# Antibody replacements against a BolA family transcriptional regulator

The target is a BolA family transcriptional regulator from Candidatus Paracaedibacteraceae.

Target sequence: MGKIKDIIIEKLQTHLHPTLLKVQDDSSKHAGHADAGEETHFRIIIQSSALHGLSRVAAHQRIYQILDDELKTTVHALAIQIRSSQ

Starting Fv, with heavy (H:) and light (L:) chains each numbered sequentially: VH: EVQLVESGGGLVQPGGSLRLSCVASGLTFNNYVLSWVRQAPGKGLEWVSAISSSGGNTYYSDSVKGRFTISRDSSMNTLYLQMDSLRVEDTAVYFCARHGILAKIPGGVIADPLDYWGQGTLVTVSS VL: QSVVTQPPSVSAAPGQKVTISCSGGSFDIDFYDISWYQQLPGTAPKLLIYDDDERPSGIPDRFSGSKSGTSATLDITGLQTGDEADYYCGTYEVFSHSSVFGGGTKLTVL

The two are predicted to dock like this:
Amino acid sequence: MGKIKDIIIEKLQTHLHPTLLKVQDDSSKHAGHADAGEETHFRIIIQSSALHGLSRVAAHQRIYQILDDELKTTVHALAIQIRSSQ
Amino acid sequence: EVQLVESGGGLVQPGGSLRLSCVASGLTFNNYVLSWVRQAPGKGLEWVSAISSSGGNTYYSDSVKGRFTISRDSSMNTLYLQMDSLRVEDTAVYFCARHGILAKIPGGVIADPLDYWGQGTLVTVSS
Amino acid sequence: QSVVTQPPSVSAAPGQKVTISCSGGSFDIDFYDISWYQQLPGTAPKLLIYDDDERPSGIPDRFSGSKSGTSATLDITGLQTGDEADYYCGTYEVFSHSSVFGGGTKLTVL
Repeated sequence: MGKIKDIIIEKLQTHLHPTLLKVQDDSSKHAGHADAGEETHFRIIIQSSALHGLSRVAAHQRIYQILDDELKTTVHALAIQIRSSQ
Repeated sequence: EVQLVESGGGLVQPGGSLRLSCVASGLTFNNYVLSWVRQAPGKGLEWVSAISSSGGNTYYSDSVKGRFTISRDSSMNTLYLQMDSLRVEDTAVYFCARHGILAKIPGGVIADPLDYWGQGTLVTVSS
Repeated sequence: QSVVTQPPSVSAAPGQKVTISCSGGSFDIDFYDISWYQQLPGTAPKLLIYDDDERPSGIPDRFSGSKSGTSATLDITGLQTGDEADYYCGTYEVFSHSSVFGGGTKLTVL
């Protein structure tokens, strides 16, 4: 498990207390691009009451703010799915 | 009434070129990601190309990369596909399509599936 | 290898239920929002289902989607002869800004 993946999980758990959190390092699918490297592309599934009632844009913005340090350094792209509770 | 109307298809020889157009009425292309999707006779759907809402980013399937150029004109509510170095395997009906919801955020694009489709224009590449 | 694959055909009698599968194979499609499209003979595709299980306005509830494990499904109940069409599952790949489609499933209503 990569160091940046662990940081992403820890930050999302700490700030959003999710009832569902899945994080996948997808960087191997982007090898051969100029910006490709280790731990550069992540997929995230998250369900959290802290995101309840937010628009898709607002929820994404909140997650990008939490992960701002990682997005400024190593993480090039995030694919985020917000799961609603029933 | 919402309509997307493709034009510019026809019969062309291998190595030739065509330019497809798609004009929207009853809805705006502005602020939406747009795509071209093709369907060879008797075959399934194949995504061809997409263009960002600003037109600043373009994306292509490996099968057409380097030969096709997608563009858009926001003032004309129009999407284009320039097809060069055409091959027999490019024979298909070409659909213009709009992605549903688009929001630009740092590090990504949120795009829904293709919610509006045109009726298609036939491109036949044959000697 | 494709993120989504489909059986080439299914069939059922009028009034029956049919299920069309969309498999991720080795991909974890839980990370992908699945859409479904109907293409009637000689027409453009039409969006039936988005976000795995949501119906756009005007799509009857006898069409339903779900996703579990490594596959997604489209269920059609109360089959009508007018449902005879090709059905495609698809997803959006954010990293490449591309749509990905399954190979399509031809539904025959016998």

All structures and outcomes here are computed predictions, not measurements.

## H:p.Asp112Trp + L:p.Phe31Asp

What happens when tryptophan replaces H:Asp112, salt-bridged to target Arg56, and aspartate replaces L:Phe31, which covers target strand residues Lys22, Gln24, Arg43, Ile44 and Ile45?

Predicted affinity falls sharply, and no reliable pose emerges. Losing the charge pair, putting a charge against Ile45, or both could be responsible.

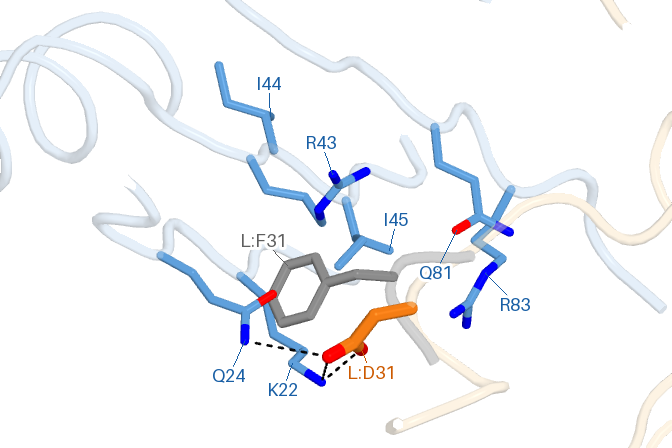
L:p.Phe31Asp near target Lys22, Arg43 and Ile45, with the old side chain gray, the new orange and target residues blue. Only one of the repeated predictions is pictured each time, with dashes for its possible hydrogen bonds; some don't hold up in repeat predictions, and the text doesn't count them.

## H:p.Gly107Leu + L:p.Tyr32Trp

Can larger residues replace H:Gly107, whose backbone hydrogen-bonds to target Tyr64, and L:Tyr32, which leans on and hydrogen-bonds to target Arg43?

The pair is predicted to be very damaging, leaving the binder's placement uncertain. Leucine may restrict a turn that needs glycine, while tryptophan lacks tyrosine's hydroxyl.

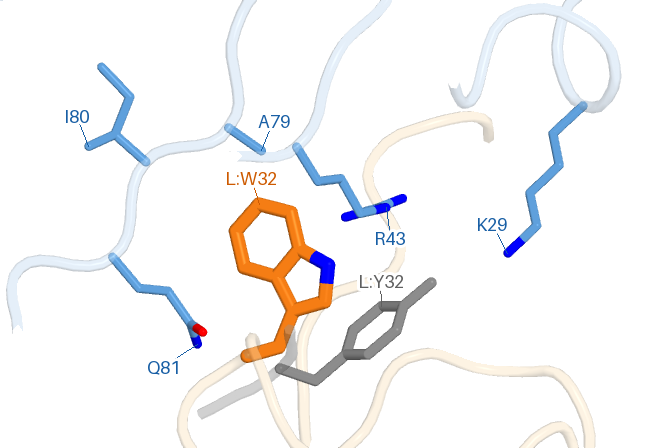
L:p.Tyr32Trp overlaid on the parent pose, near target Arg43 and Gln81.

## H:p.Gly107Leu + L:p.Phe95Tyr

What if that same leucine accompanies a hydroxyl added to L:Phe95, which nestles among target Asp26, His30, His41, Arg43 and Ala77 through Ala79?

A much weaker binder is expected, with no dependable pose. The hydroxyl may be costly to bury, though the leucine alone could explain both trials.

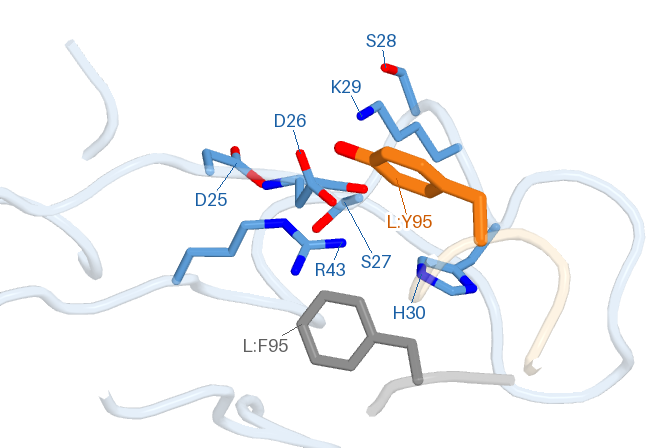
L:p.Phe95Tyr overlaid on the parent pose, near target Asp26, His30 and Arg43.

## L:p.Phe27Leu + L:p.Phe31Leu + L:p.Asp33Trp

How does CDR-L1 respond to leucines at L:Phe27, which has no stable target contact, and strand-covering L:Phe31, plus tryptophan at L:Asp33, which hydrogen-bonds to target Gln81?

Predicted affinity falls, and the new contacts are uncertain. Reduced strand coverage or a lost hydrogen bond may contribute.

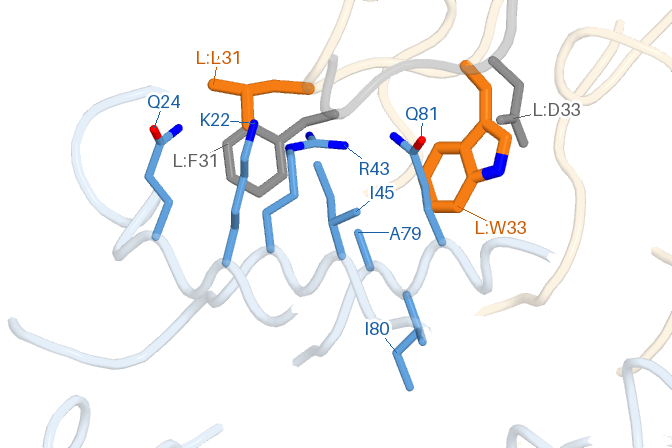
L:p.Phe31Leu + L:p.Asp33Trp near target Arg43, Ile45 and Gln81.

## H:p.Lys104Pro + L:p.Asp52Glu + L:p.Glu54Lys

What comes of replacing H:Lys104 in CDR-H3 and L:Asp52 and L:Glu54 in CDR-L2, none of which steadily touches the target?

The combination is predicted to be advantageous and becomes the parent sequence. Of the new residues, only L:Glu52 grazes the target, at Gln81, so their contacts explain little. Proline might stiffen CDR-H3 helpfully, but its effect is not isolated.

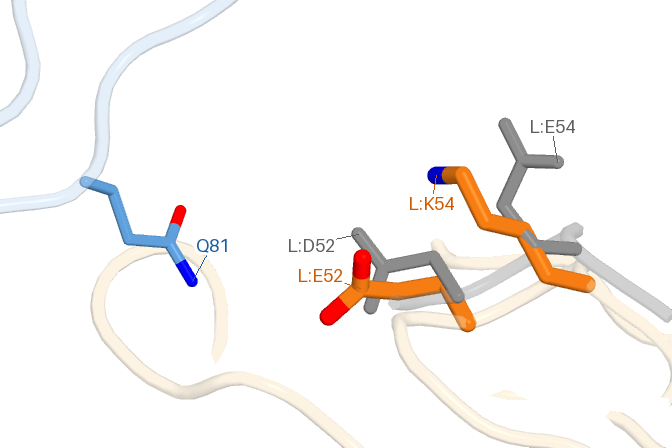
L:p.Asp52Glu + L:p.Glu54Lys with target Gln81.

## H:p.Ala103Lys + L:p.Asp28Lys + L:p.Glu52Asn

H:Ala103 rests on target Val57, L:Asp28 forms a salt bridge with target Lys22, and L:Glu52 brushes target Gln81. What does shifting them toward positive charge do?

Predicted affinity falls steeply, without a settled pose. The lysines may suit neither the nonpolar valine nor the like-charged target Lys22.

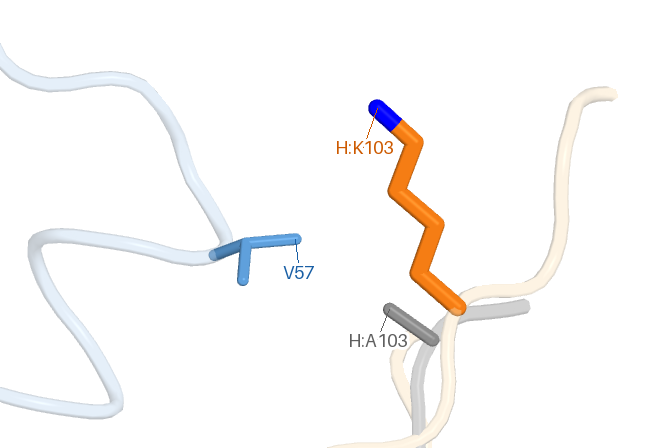
H:p.Ala103Lys beside target Val57.

## H:p.Ile110Asp + L:p.Asp30Trp

H:Ile110 lies against target Arg56, Val57 and His60, while L:Asp30 forms salt bridges with target Lys22 and Arg83. Can the first turn acidic and the second aromatic?

This variant is expected to be a far weaker binder. Its placement is unresolved, but it probably sacrifices both nonpolar packing and charge pairing.

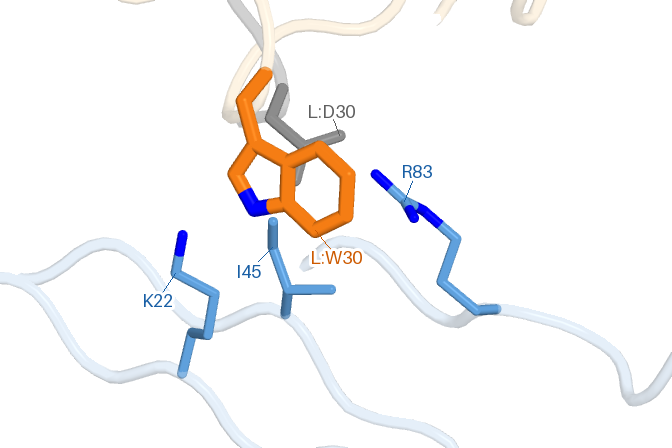
L:p.Asp30Trp near target Lys22, Ile45 and Arg83.

## H:p.Gly107Pro + H:p.Ile110Leu

How about proline for H:Gly107, now skimming target Tyr64 and His76 through Leu78, with leucine for H:Ile110 against target Arg56, Val57 and His60?

Together they are predicted to be severely damaging, and no trustworthy pose results. Proline may distort the loop, and leucine's different branching could also matter.

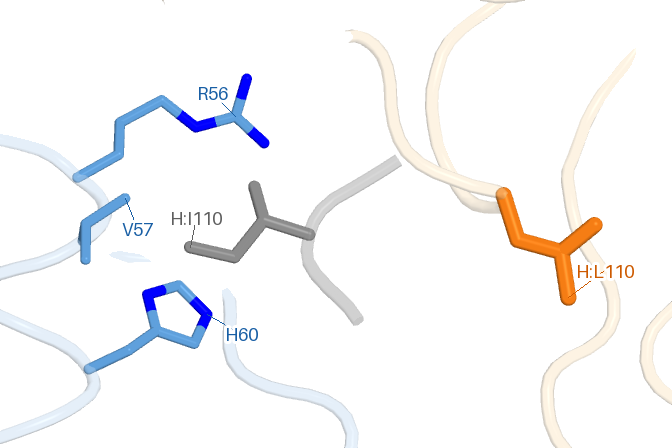
H:p.Ile110Leu overlaid on the parent pose, near target Arg56, Val57 and His60.

## H:p.Ile105Met + L:p.Asp30Gly

What if methionine replaces H:Ile105, against target helix residues His60 and Tyr64, and glycine replaces L:Asp30, between target Lys22 and Arg83?

Predicted affinity falls a long way, with contacts left uncertain. Glycine cannot supply either salt bridge, a plausible cause, although methionine's flexibility may add to the cost.

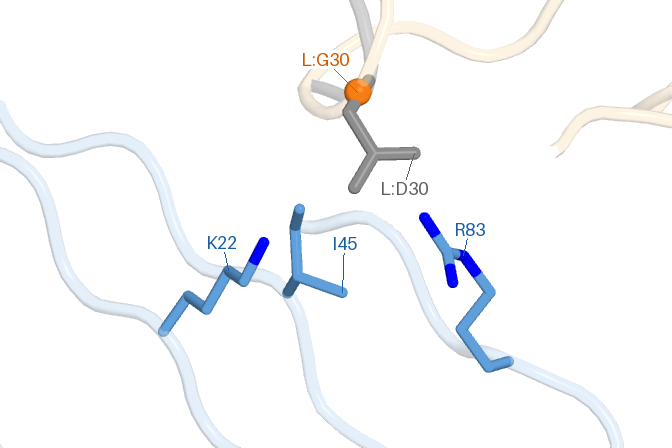
L:p.Asp30Gly near target Lys22, Ile45 and Arg83.

## L:p.Asp28Thr + L:p.Glu52Met

What does neutralizing L:Asp28, paired with target Lys22, and L:Glu52, just reaching target Gln81, achieve?

A weaker binder is expected. Neither new residue holds a target contact, and H:Pro106 loses its backbone hydrogen bond to target Tyr64. The missing salt bridge may loosen the wider fit.

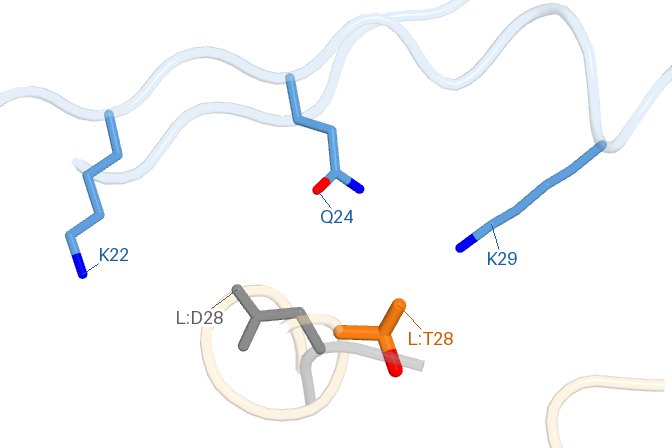
L:p.Asp28Thr near target Lys22, Gln24 and Lys29.

## H:p.Pro106Leu + L:p.Tyr32Trp + L:p.Glu93Trp

H:Pro106 sits on target Tyr64, while L:Tyr32 and L:Glu93 hold target Arg43 by a hydrogen bond and a salt bridge. How do bulkier residues fare?

They are predicted to be highly damaging, yielding no clear pose. Two tryptophans may crowd the arginine while removing its polar partners.

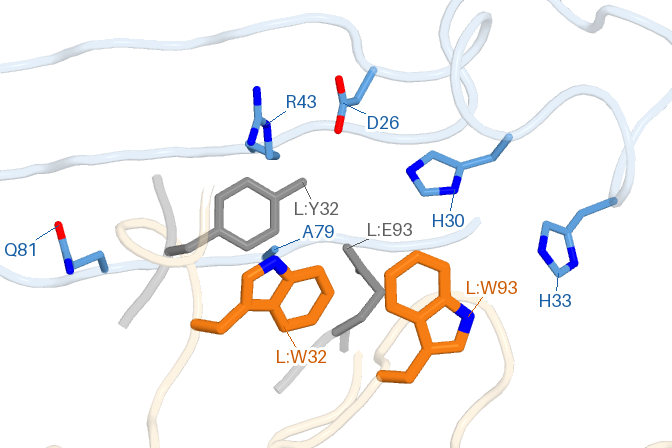
L:p.Tyr32Trp + L:p.Glu93Trp near target Asp26, Arg43 and Gln81.

## H:p.Phe29Ser + H:p.His99Gly

What follows from shrinking H:Phe29 in CDR-H1 and H:His99 in CDR-H3, both without lasting target contacts?

Predicted affinity rises, making this the parent sequence. Neither new residue engages the target, but the pose shifts. H:Ile105 leaves target His60, H:Ile110 leaves target Arg56, and H:Pro106 loses its hydrogen bond, while L:Phe27 now lies on the target strands. The replacements may act indirectly by letting the loops resettle.

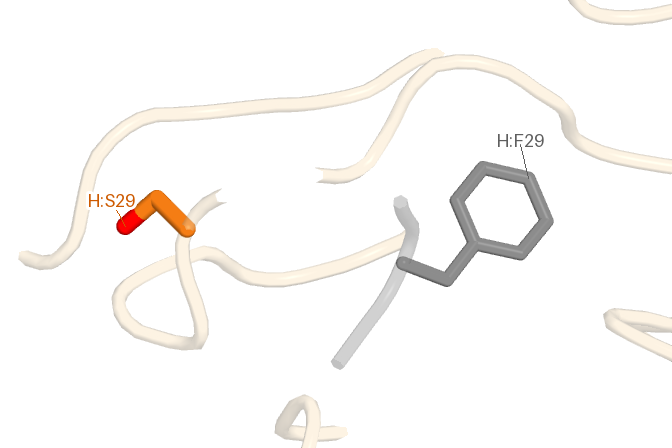
H:p.Phe29Ser with the old binder overlaid on the new pose and no target residue close enough to draw.

## H:p.Pro106Leu + L:p.Asp28Glu + L:p.Phe95Arg

H:Pro106 still touches target Tyr64, L:Asp28 now pairs with target Lys29 and Arg43, and L:Phe95 nestles by target His30, His41 and Arg43. Do leucine, glutamate and arginine suit these places?

Predicted affinity falls greatly, and the binder cannot be placed reliably. Arginine beside target Arg43 may be repelled, though the other replacements could contribute.

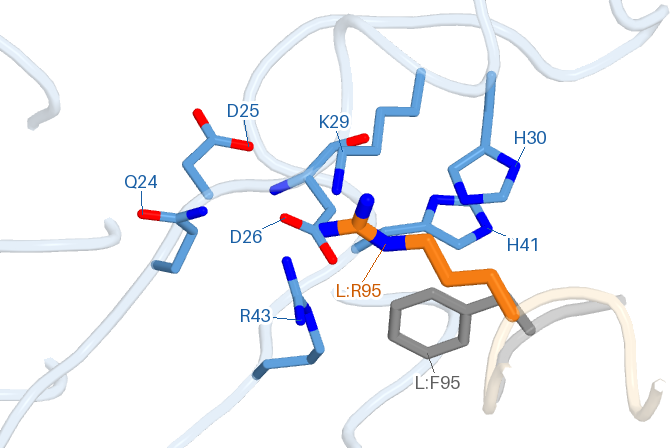
L:p.Phe95Arg overlaid on the parent pose, near target His30, His41 and Arg43.

## L:p.Phe27Gly + L:p.Asp28Pro + L:p.Phe95Leu

L:Phe27 covers target Lys22, Gln24, Arg43 and Ile45. What if its ring goes, along with the L:Asp28 charge and the L:Phe95 ring, both also contacting target Arg43?

The result is expected to be a much weaker binder, lacking a convincing pose. Lost aromatic surface, lost salt bridges and an altered backbone are all plausible causes.

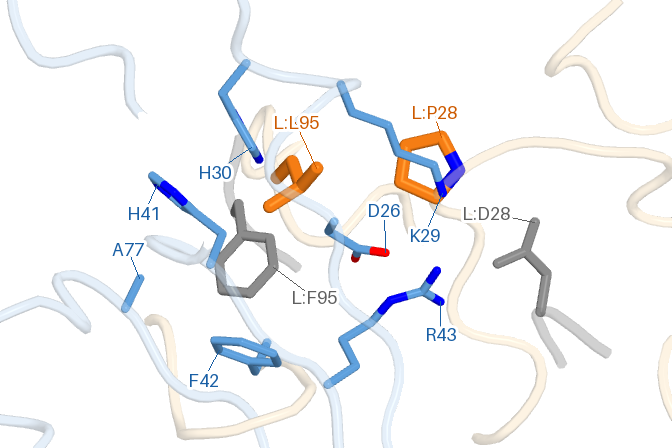
L:p.Asp28Pro + L:p.Phe95Leu overlaid on the parent pose, near target Lys29, His41 and Arg43.

## H:p.Pro106Met + L:p.Asp30Gln

Can methionine stand in for H:Pro106 on target Tyr64, and glutamine for L:Asp30 by target Lys22, Ile45 and Arg83?

The pair is predicted to be strongly damaging. Methionine keeps the Tyr64 contact and glutamine the Ile45 contact, but both salt bridges vanish. In the shifted pose, H:Ile110 regains its packing while L:Phe27 loses most of its own, suggesting that heavy-chain gains do not repay light-chain losses.

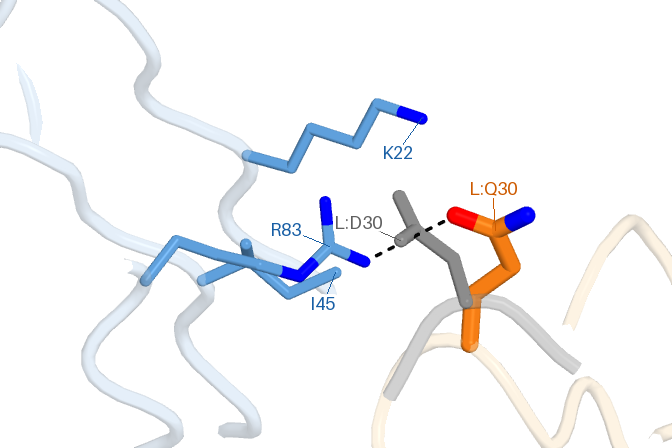
L:p.Asp30Gln near target Lys22, Ile45 and Arg83.

## L:p.Phe27Trp + L:p.Phe31Trp

L:Phe27 and L:Phe31 share target Arg43 and Ile45, with the latter also reaching target Ala79 through Gln81. What do larger rings do?

Predicted affinity falls markedly as the pose moves. L:Trp31 spreads across target Lys22 through Gln24 and Arg43 through Ile45, while L:Trp27 disengages. L:Asp28 loses its salt bridges, although H:Asp112 regains one with target Arg56. The strands may lack room for both tryptophans.

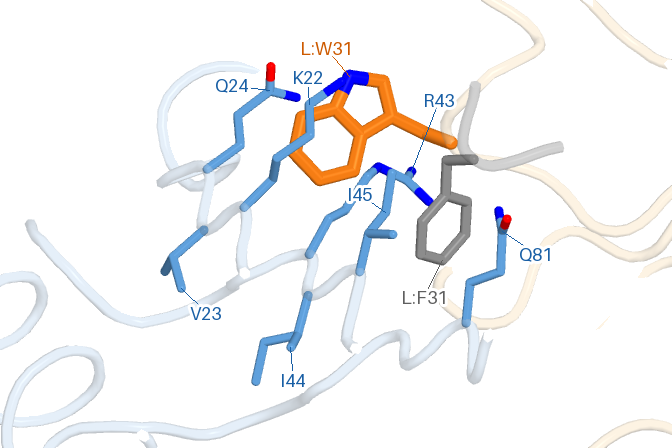
L:p.Phe31Trp near target Lys22, Gln24, Arg43 and Ile45.

## What does this target want from a binder?

The best design carries H:p.Phe29Ser + H:p.His99Gly + H:p.Lys104Pro + L:p.Asp52Glu + L:p.Glu54Lys. It is expected to be a far stronger binder than the start, with an interface modelled at moderate confidence.

Final sequence: VH: EVQLVESGGGLVQPGGSLRLSCVASGLTSNNYVLSWVRQAPGKGLEWVSAISSSGGNTYYSDSVKGRFTISRDSSMNTLYLQMDSLRVEDTAVYFCARGGILAPIPGGVIADPLDYWGQGTLVTVSS VL: QSVVTQPPSVSAAPGQKVTISCSGGSFDIDFYDISWYQQLPGTAPKLLIYDEDKRPSGIPDRFSGSKSGTSATLDITGLQTGDEADYYCGTYEVFSHSSVFGGGTKLTVL

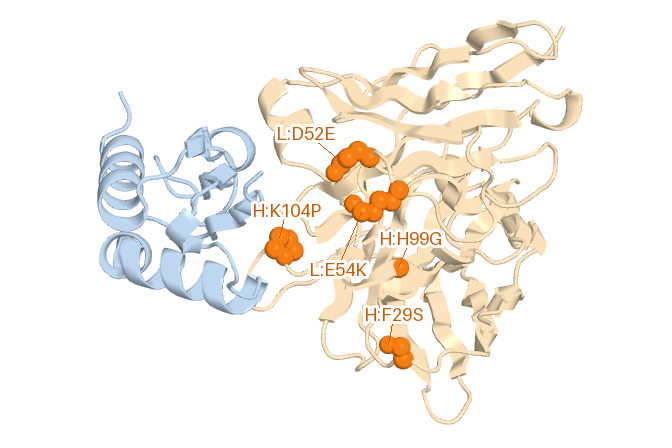
The final complex, with the target pale blue, the binder pale orange and replaced side chains as orange spheres.

The predictions favor an interface led by the light chain. Phenylalanines at L:27 and L:31 cover the target strands around Arg43 and Ile45, and another at L:95 fits beside target His30 and His41. Aspartate at L:28 pairs with target Lys29 and Arg43, and aspartate at L:30 with target Lys22 and Arg83. L:Tyr32 and L:Tyr92 hydrogen-bond to target Arg43 and Gln81 respectively, while H:Pro106 rests on target Tyr64.

The predictions disfavor combinations that resize those phenylalanines, remove those acids or alter target-facing CDR-H3 residues, although no trial isolates a single replacement. They favor keeping these contacts and varying loop positions that do not steadily touch the target, where both predicted gains arise.